# PASTA domain-containing protein (Streptomyces): nanobody interface notes

The target is a PASTA domain-containing protein from Streptomyces, and the sequence used here may be one domain of it. PASTA domains are best known from bacterial penicillin-binding proteins and serine/threonine kinases.

Target sequence: MMRVRGAAWSALVAALAVLATACGGSGDPDKADSTRKAAPVTGSAKPVPGRTDLMAFMKETADAGKGFSLKDATTLGRYIYPAAAKGYVVCFEKEVPDLAAVDLYAVPDKESCPARPGGKGPALRVPDLSGKQVEESLVEALVTGYGPKRVKVAEAGDPGRVIEPKPAAKWRVCAQKPRAGTVFDASDELRLQAAKKCP

The binder is a nanobody of 118 residues. Both chains are numbered sequentially from their first residue.

Starting binder sequence: QVQLQESGGGLVQPGGSLRLSCAASGSTSNIYGMGWYRQVPGKERELVATINFFDLTLFADSARGRFTISRGNAKNTVYLQMNNLKPEDTAVYYCWSLIEGPYFKGTWGQGTQVTVSS

Backbone model:
Amino acid sequence: MMRVRGAAWSALVAALAVLATACGGSGDPDKADSTRKAAPVTGSAKPVPGRTDLMAFMKETADAGKGFSLKDATTLGRYIYPAAAKGYVVCFEKEVPDLAAVDLYAVPDKESCPARPGGKGPALRVPDLSGKQVEESLVEALVTGYGPKRVKVAEAGDPGRVIEPKPAAKWRVCAQKPRAGTVFDASDELRLQAAKKCP
Amino acid sequence: QVQLQESGGGLVQPGGSLRLSCAASGSTSNIYGMGWYRQVPGKERELVATINFFDLTLFADSARGRFTISRGNAKNTVYLQMNNLKPEDTAVYYCWSLIEGPYFKGTWGQGTQVTVSS
Repeated sequence: MMRVRGAAWSALVAALAVLATACGGSGDPDKADSTRKAAPVTGSAKPVPGRTDLMAFMKETADAGKGFSLKDATTLGRYIYPAAAKGYVVCFEKEVPDLAAVDLYAVPDKESCPARPGGKGPALRVPDLSGKQVEESLVEALVTGYGPKRVKVAEAGDPGRVIEPKPAAKWRVCAQKPRAGTVFDASDELRLQAAKKCP
Repeated sequence: QVQLQESGGGLVQPGGSLRLSCAASGSTSNIYGMGWYRQVPGKERELVATINFFDLTLFADSARGRFTISRGNAKNTVYLQMNNLKPEDTAVYYCWSLIEGPYFKGTWGQGTQVTVSS
């Protein structure tokens, strides 16, 4: 197999970058909104051996000028919080040449990769967030696998009134839905009721 | 279409402090998070610290306790306060930003040199 010359490689990267920027889709429909279930891993995804650190893989992908998605390698469909990627290992990767991008399929580093893309994940339960500060609870929710648009904070006693998390960062979680111990489902909304002091 | 510009690097003696700044320009409403990496010549870039849109932070073990990351009021600027600097902190420091799109894309700054020596 012959290596492609560097000039040809550079031209391919530039052309794909132009196509990605020229797309009229804006990137709004699927961007950042991790409230939808992760798509099933296709059979064209290939294994990444050696339990490679996801953060290192993201850096390598970005250094090559490629975009990436972060996907749960299992059927759980968990959101993968990019800032916490150091706690994950890459199980599979799939090239998306038309978009100059790579789909990265990962699990938390304490879990085993499934044998195949989209294999069954571990049984997970909703964590107990009661009594914790809102900011700590938001991080724990994201690390559990709730997407950022799936996590809502409301004033205690008024669950319909969603509030901005930053002014309430030091408030305490008084109640949550789903309740702690409920079977985890990444498509659920996690609603936290918070107050400066819980009744 | 986000451009990152680092500043604040320089020469400092061991035990000293520096504050790095990274200013983002362009389509900054799509930034999910920003952070700092560093690179010693001949080695891979390594994470130093990140901060997300919730102002939640993550640090490499080598930086924890000595470095602080924060965001400016307009959220387009990130700062790295580096205290008690050691010769092994000598590196080029790169700002990095995760940009929202159909796929996430990382964007790098051009880097700023930090040198810690007597």

The poses and outcomes on this page are computed, not measured: each change is judged by how a structure prediction model scores the interface. Whether any of these designs really binds is unknown.

## The site in the starting model

The nanobody's CDR3 lies along a mostly nonpolar strand region of the target. Binder Leu98 touches target Phe68 and Pro82, while binder Tyr103 reaches target Gly67, Phe68, Ser69, Leu99, Ala101 and Asp103. Binder Phe104 sits against target Phe68 and pairs with it backbone to backbone.

CDR2 covers a second patch. Its Phe54 and Leu56 meet the target's Leu138, Val139 and Leu142, its Asp55 forms a salt bridge with target Lys166, and its Asn52 hydrogen-bonds to target Tyr81. From the framework, binder Arg45 and Trp108 rest on target Lys59.

Each variant below is compared with the parent sequence, meaning the best design up to that point.

## Pro102→Gly, Phe104→Val, Gly106→Ser

This CDR3 variant is inferior by the score, and the parent sequence stays. In the parent, Phe104 covers target Phe68, Gly106 only grazes target Ala62 and Phe68, and Pro102 has no lasting contact. The variant's pose is too uncertain to read. Val offers less surface than Phe, which may contribute, but the three changes cannot be separated.

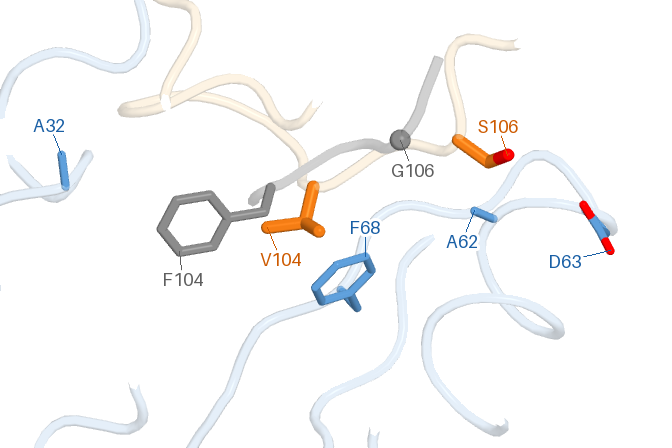
Close-up of Phe104→Val and Gly106→Ser near target Ala62, Asp63 and Phe68, with the old side chain gray, the new one orange and the target's residues blue. In every panel, a dashed line is a polar contact in that particular model; some don't hold up in repeat predictions, and the text doesn't count them.

## Tyr32→His, Leu58→Val, Lys105→Glu

One change in each CDR, and together they come out behind in the prediction. In the parent sequence, Lys105 lies against target Gly67, Leu58 makes slight contact with target Ala83, and Tyr32 holds nothing steadily. Lys105→Glu reverses a charge and may be part of the problem. With no reliable pose for the variant, that remains a guess.

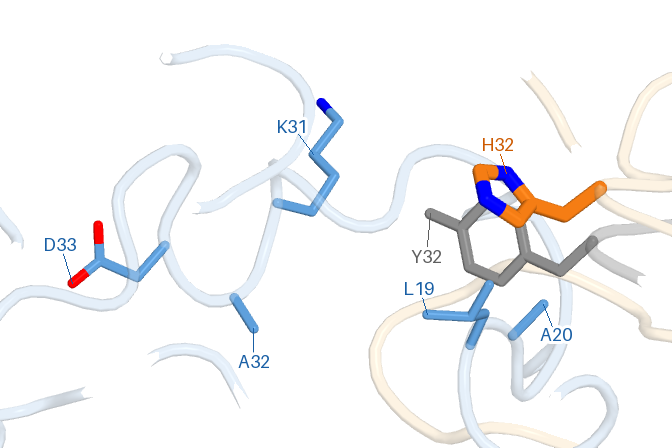
Close-up of Tyr32→His, with target Leu19, Lys31 and Asp33 among the residues drawn.

## Tyr103→Trp

This single change in CDR3 is inferior by the score. The parent's Tyr103 touches six target residues, Gly67, Phe68, Ser69, Leu99, Ala101 and Asp103, and hydrogen-bonds to the last. Trp is also aromatic, but it is bulkier and lacks the hydroxyl group, so it is probably a poor stand-in here. How it would sit is not confidently predicted.

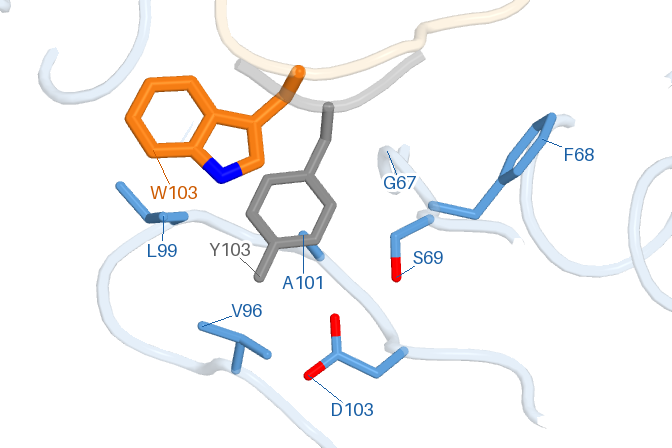
Close-up of Tyr103→Trp, laid onto the parent's pose, beside target Phe68, Leu99 and Asp103.

## Tyr32→Glu

Here a CDR1 aromatic becomes an acid, and the variant is about level with the parent sequence, which is kept. Tyr32 has no steady partner on the target in this parent, so there is probably little to lose. The variant's own contacts cannot be read with confidence.

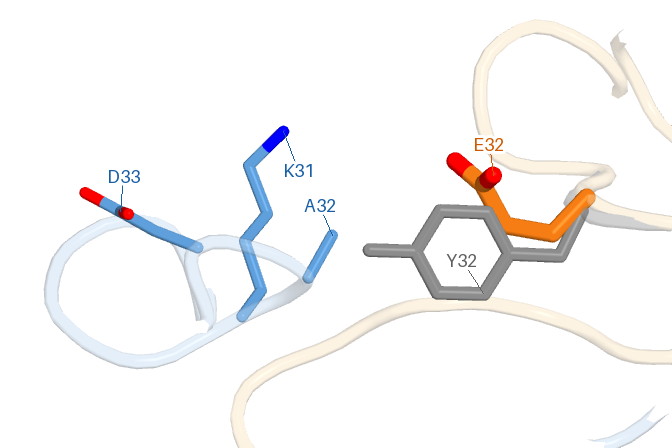
Close-up of Tyr32→Glu, laid onto the parent's pose, near target Lys31, Ala32 and Asp33.

## Leu98→Asn

Swapping this CDR3 leucine for a polar residue comes out behind in the prediction. Leu98 rests on target Phe68 and Pro82, both nonpolar. Asn is polar and likely a weaker match for that surface. As a lone change, this places the loss at position 98, although no trustworthy pose shows what Asn does instead.

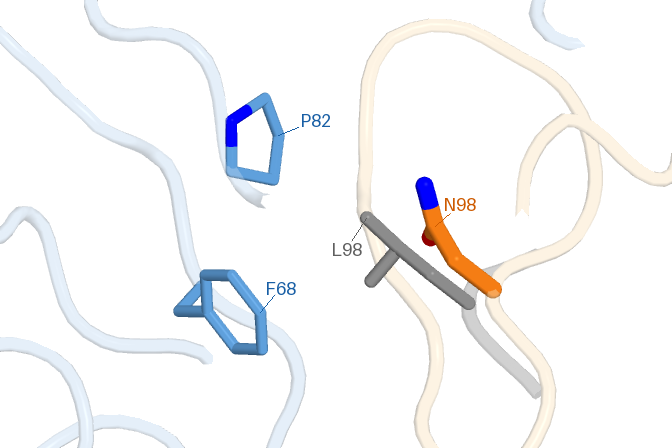
Close-up of Leu98→Asn, laid onto the parent's pose, against target Phe68 and Pro82.

## Asp55→Gly, Leu98→Val, Phe104→Gln

This variant spans CDR2 and CDR3, and it is inferior by the score. Three parent contacts are at stake: the salt bridge from Asp55 to target Lys166, Leu98 on target Phe68 and Pro82, and Phe104 on target Phe68. Gly has no charge to offer Lys166, and that may matter. The model gives no dependable pose, and the share of each change is unknown.

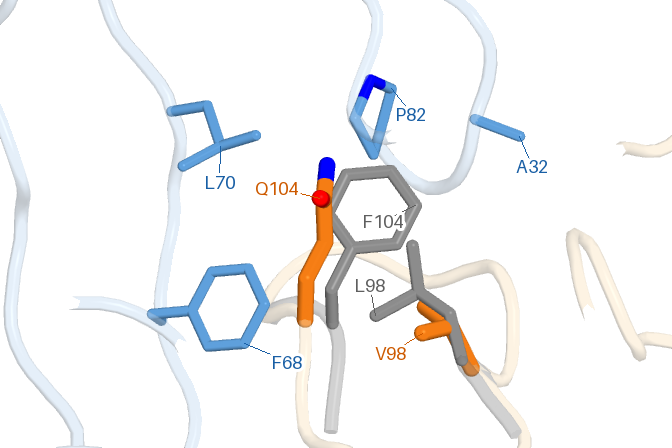
Close-up of Phe104→Gln and Leu98→Val, laid onto the parent's pose, near target Phe68, Leu70 and Pro82.

## Leu56→Gln, Leu98→Ile, Pro102→Phe

Again the variant comes out behind in the prediction, so the parent sequence is still the starting design. Leu56 in CDR2 lies on target Val139, Leu98 on target Phe68 and Pro82, and Pro102 touches nothing steadily. Polar Gln is an unlikely match for Val139, though the result belongs to all three changes and the new pose is unclear.

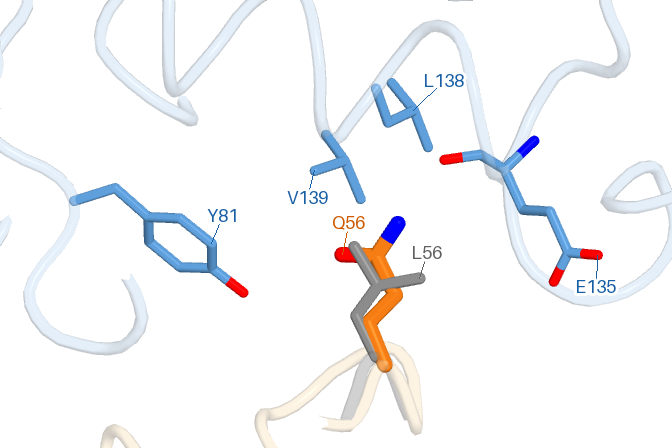
Close-up of Leu56→Gln, laid onto the parent's pose, near target Tyr81, Leu138 and Val139.

## Gly33→Ile

This single CDR1 change is far superior by the score, and it becomes the new parent sequence. Gly33 has no steady contact, whereas Ile33 rests on target Tyr81, Pro82 and Ala83. The added nonpolar side chain probably helps by covering that surface.

The pose also shifts. Binder Trp96 now reaches target Met58 and Phe104 reaches target Leu70, while Tyr103 no longer packs against target Asp103 but keeps its hydrogen bond to it.

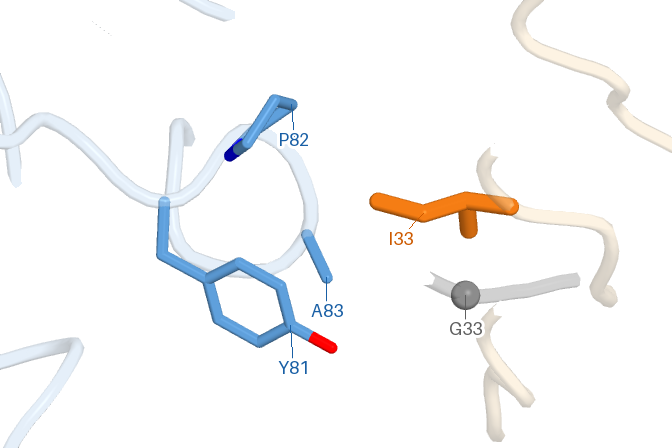
Close-up of Gly33→Ile with target Tyr81, Pro82 and Ala83.

## Tyr32→Leu, Leu58→Ile, Tyr103→Arg

Built on the Ile33 parent, this variant is far inferior by the score. Tyr32 now has work to do, with a hydrogen bond to target Tyr79 and contact with target Pro82. Leu58 covers target Ala83, and Tyr103 keeps its broad contact with the strand region. Leu cannot make a side-chain hydrogen bond and Arg removes an aromatic ring, so either could contribute. The variant's pose is not reliable enough to tell.

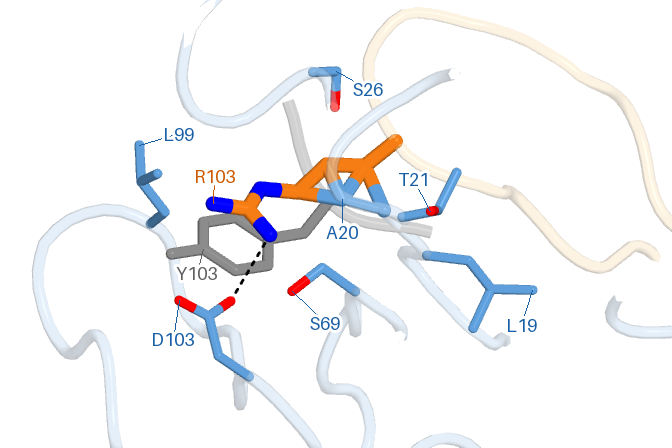
Close-up of Tyr103→Arg, with target Ser26, Ser69, Leu99 and Asp103 among the residues drawn.

## Thr50→Val, Phe53→Trp, Phe59→Val

All three changes fall in CDR2, and the variant comes out behind in the prediction. Thr50 packs against target Ala83, and Val50 keeps only a light touch there. Positions 53 and 59 have no steady target contact before or after. The weaker contact at 50 may play a part, but the pose shifts too, and the contacts do not fully account for the result.

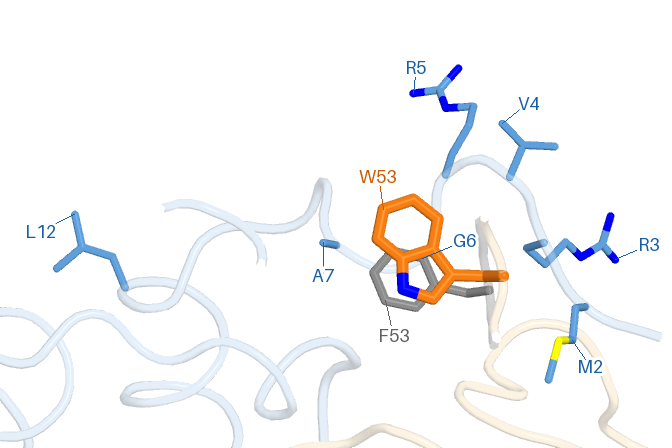
Close-up of Phe53→Trp, with target Met2, Arg5 and Leu12 among the residues drawn.

## Thr50→Phe, Phe53→Ala, Asp55→Glu

A second CDR2 set, and this one is far inferior by the score. Yet the contacts look respectable: Phe50 still meets target Ala83, and Glu55 forms a salt bridge with target Lys166 that Asp55 lacks in this parent. The shifted pose even moves binder Glu44 and Arg45 away from the like charges of target Asp53 and Lys59. Nothing in these contacts explains the large drop.

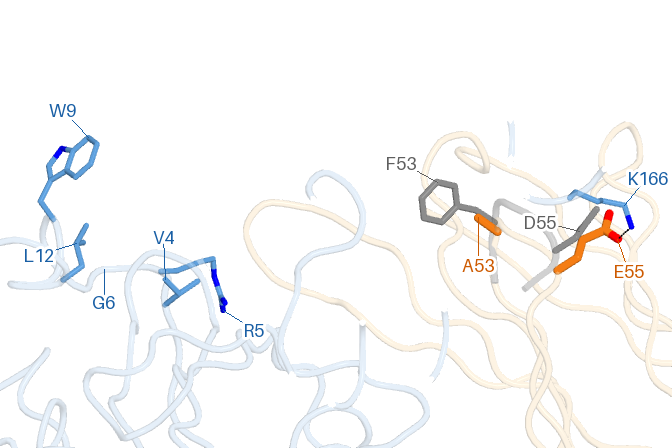
Close-up of Asp55→Glu and Phe53→Ala, with target Arg5, Trp9 and Lys166 among the residues drawn.

## Ile33→Pro, Thr50→Met, Leu98→Val

This variant comes out far behind in the prediction. It alters three positions that all touch the target: Ile33 on Tyr81, Pro82 and Ala83, Thr50 on Ala83, and Leu98 on Phe68 and Pro82. Pro is more rigid than Ile and may not suit the CDR1 loop. No confident pose emerges, so the blame cannot be divided.

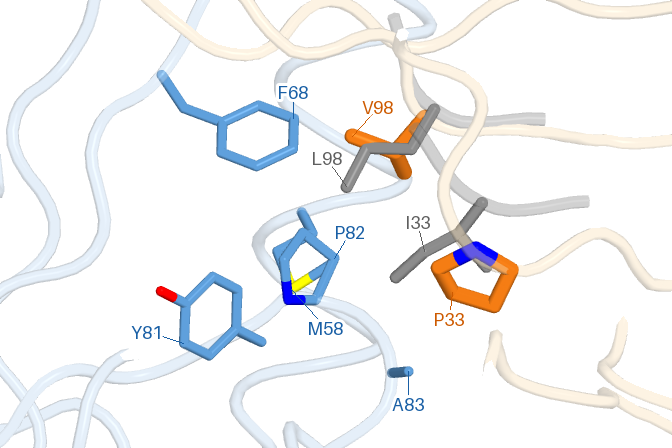
Close-up of Ile33→Pro and Leu98→Val near target Phe68, Tyr81, Pro82 and Ala83.

## Ile33→Asp, Phe54→Leu, Thr57→Phe

By the score, this variant is about equal to the parent sequence, which stays. Asp33 only skims target Pro82 and Ala83, where Ile33 packs firmly. Leu54 and Phe57 make light contacts, as the residues they replace do: position 54 with target Pro148, and position 57 with Val139 plus Glu135 in place of Met2.

In the shifted pose, binder Leu58 gains target Ala84 and Arg45 leaves target Lys59. Gains and losses may offset each other.

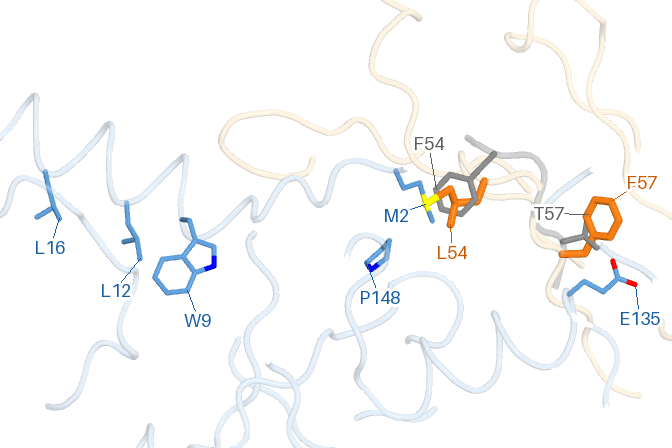
Close-up of Thr57→Phe and Phe54→Leu near target Met2, Glu135 and Pro148.

## Pro102→Arg, Phe104→Tyr, Gly106→Ser

This CDR3 variant is superior by the score, and all three changes join Ile33 in the new parent sequence. Arg102 gains contact with target Leu99, where Pro102 has none. Tyr104 keeps Phe104's contacts with target Phe68, Leu70 and Pro82, keeps the backbone pairing with Phe68, and adds Ser26. Ser106 grazes the target just as Gly106 does.

Elsewhere, binder Tyr32 trades target Pro82 for Tyr81, and Leu58 adds Ala84. The extra contact probably helps, but the changes are not tested singly.

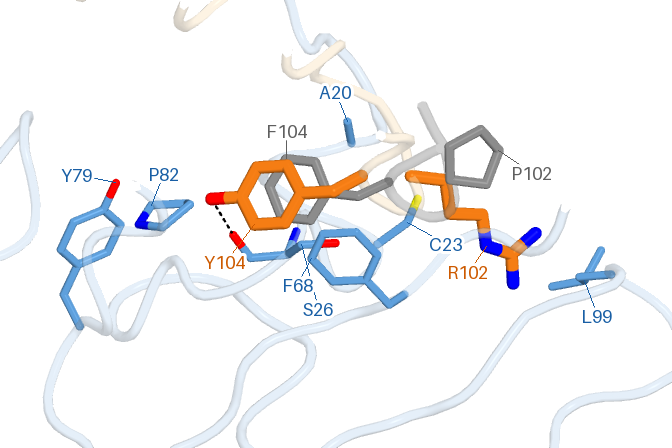
Close-up of Phe104→Tyr and Pro102→Arg with target Ser26, Phe68, Pro82 and Leu99.

## Glu100→Arg, Arg102→Trp, Tyr103→Ser

Three neighbouring CDR3 changes leave this variant far inferior by the score. Glu100 has no steady contact, Arg102 lies on target Leu99, and Tyr103 makes its wide contact with the strand region plus the hydrogen bond to target Asp103. Ser is much smaller than Tyr and probably cannot cover the same area. The pose is not dependable, and the changes remain entangled.

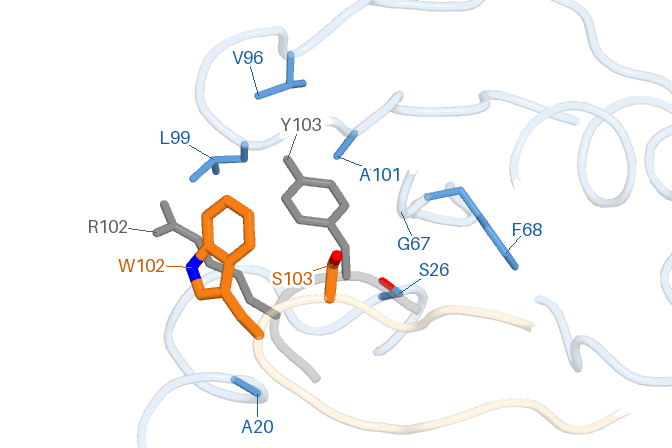
Close-up of Tyr103→Ser and Arg102→Trp, laid onto the parent's pose, near target Phe68, Leu99 and Ala101.

## Trp96→Val

This single CDR3 change comes out behind in the prediction. Trp96 packs against target Met58, and Val96 has no steady contact with the target at all. The smaller side chain likely gives up useful nonpolar surface, though the pose shifts as well.

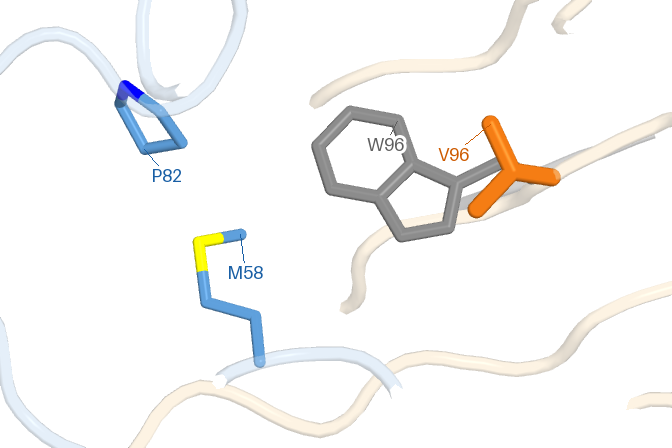
Close-up of Trp96→Val near target Met58 and Pro82.

## Lys105→Arg

Here one positive CDR3 residue replaces another, and the variant is on a par with the parent sequence, which stays. Both side chains lie against target Gly67. Arg105 also hydrogen-bonds to the backbone of target Gly65 and Leu99, but these additions bring no clear benefit by the score. The kept charge may explain why little changes.

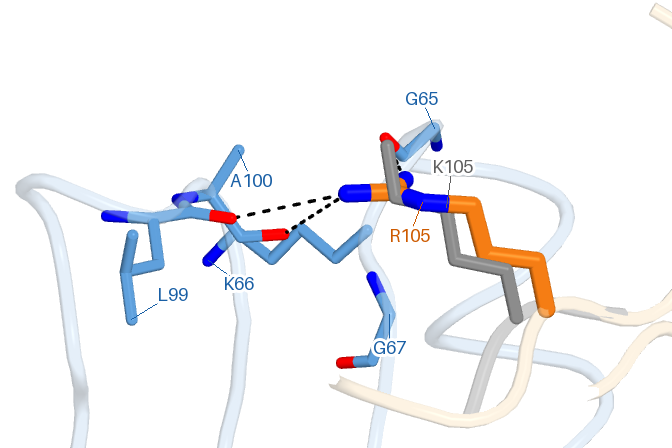
Close-up of Lys105→Arg near target Gly65, Gly67 and Leu99.

## The best design

The overall best is the parent sequence that carries Gly33→Ile, Pro102→Arg, Phe104→Tyr and Gly106→Ser. It is far superior to the starting design by the score, and its interface is confidently predicted.

Final binder sequence: QVQLQESGGGLVQPGGSLRLSCAASGSTSNIYIMGWYRQVPGKERELVATINFFDLTLFADSARGRFTISRGNAKNTVYLQMNNLKPEDTAVYYCWSLIEGRYYKSTWGQGTQVTVSS

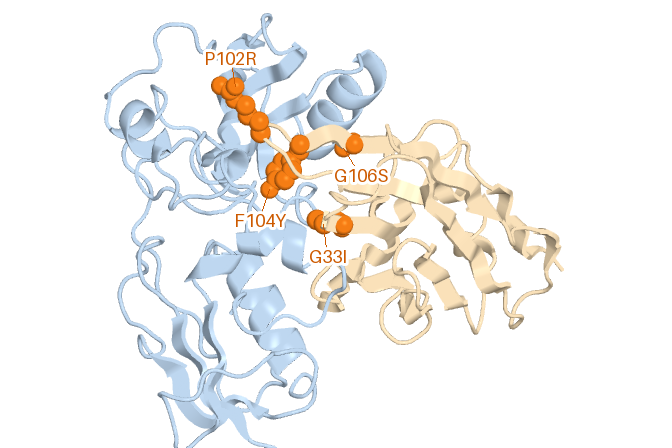
The whole final complex, with the target pale blue, the binder pale orange and the side chains that differ from the start shown as orange spheres.

## What this target wants from a binder

The predictions favor a nonpolar, partly aromatic CDR3 against the target's strand region. Position 103 has the strongest case for Tyr: Trp alone is worse, and the sets containing Arg or Ser are far worse. Leu at 98 and Trp at 96 are each supported by a single change that lowers the score. At 104, a large aromatic looks best, since Tyr appears in a winning set and Val and Gln only in losing ones.

At position 33, Ile is far better than Gly against target Tyr81, Pro82 and Ala83. The need is not absolute, because a set containing Asp is level, while one containing Pro is far worse. Position 105 accepts Lys or Arg, and Glu there appears only in a losing set.

In CDR2, the evidence is thinner. Every set that alters Thr50, Asp55 or Leu56 loses, but none of these positions is tested alone. Keeping them is the cautious choice, along with a negative charge near target Lys166. Even so, the set with Glu55 shows that a salt bridge does not guarantee a good score.

The changes to avoid are those that shrink Trp96, make Leu98 polar or replace Tyr103.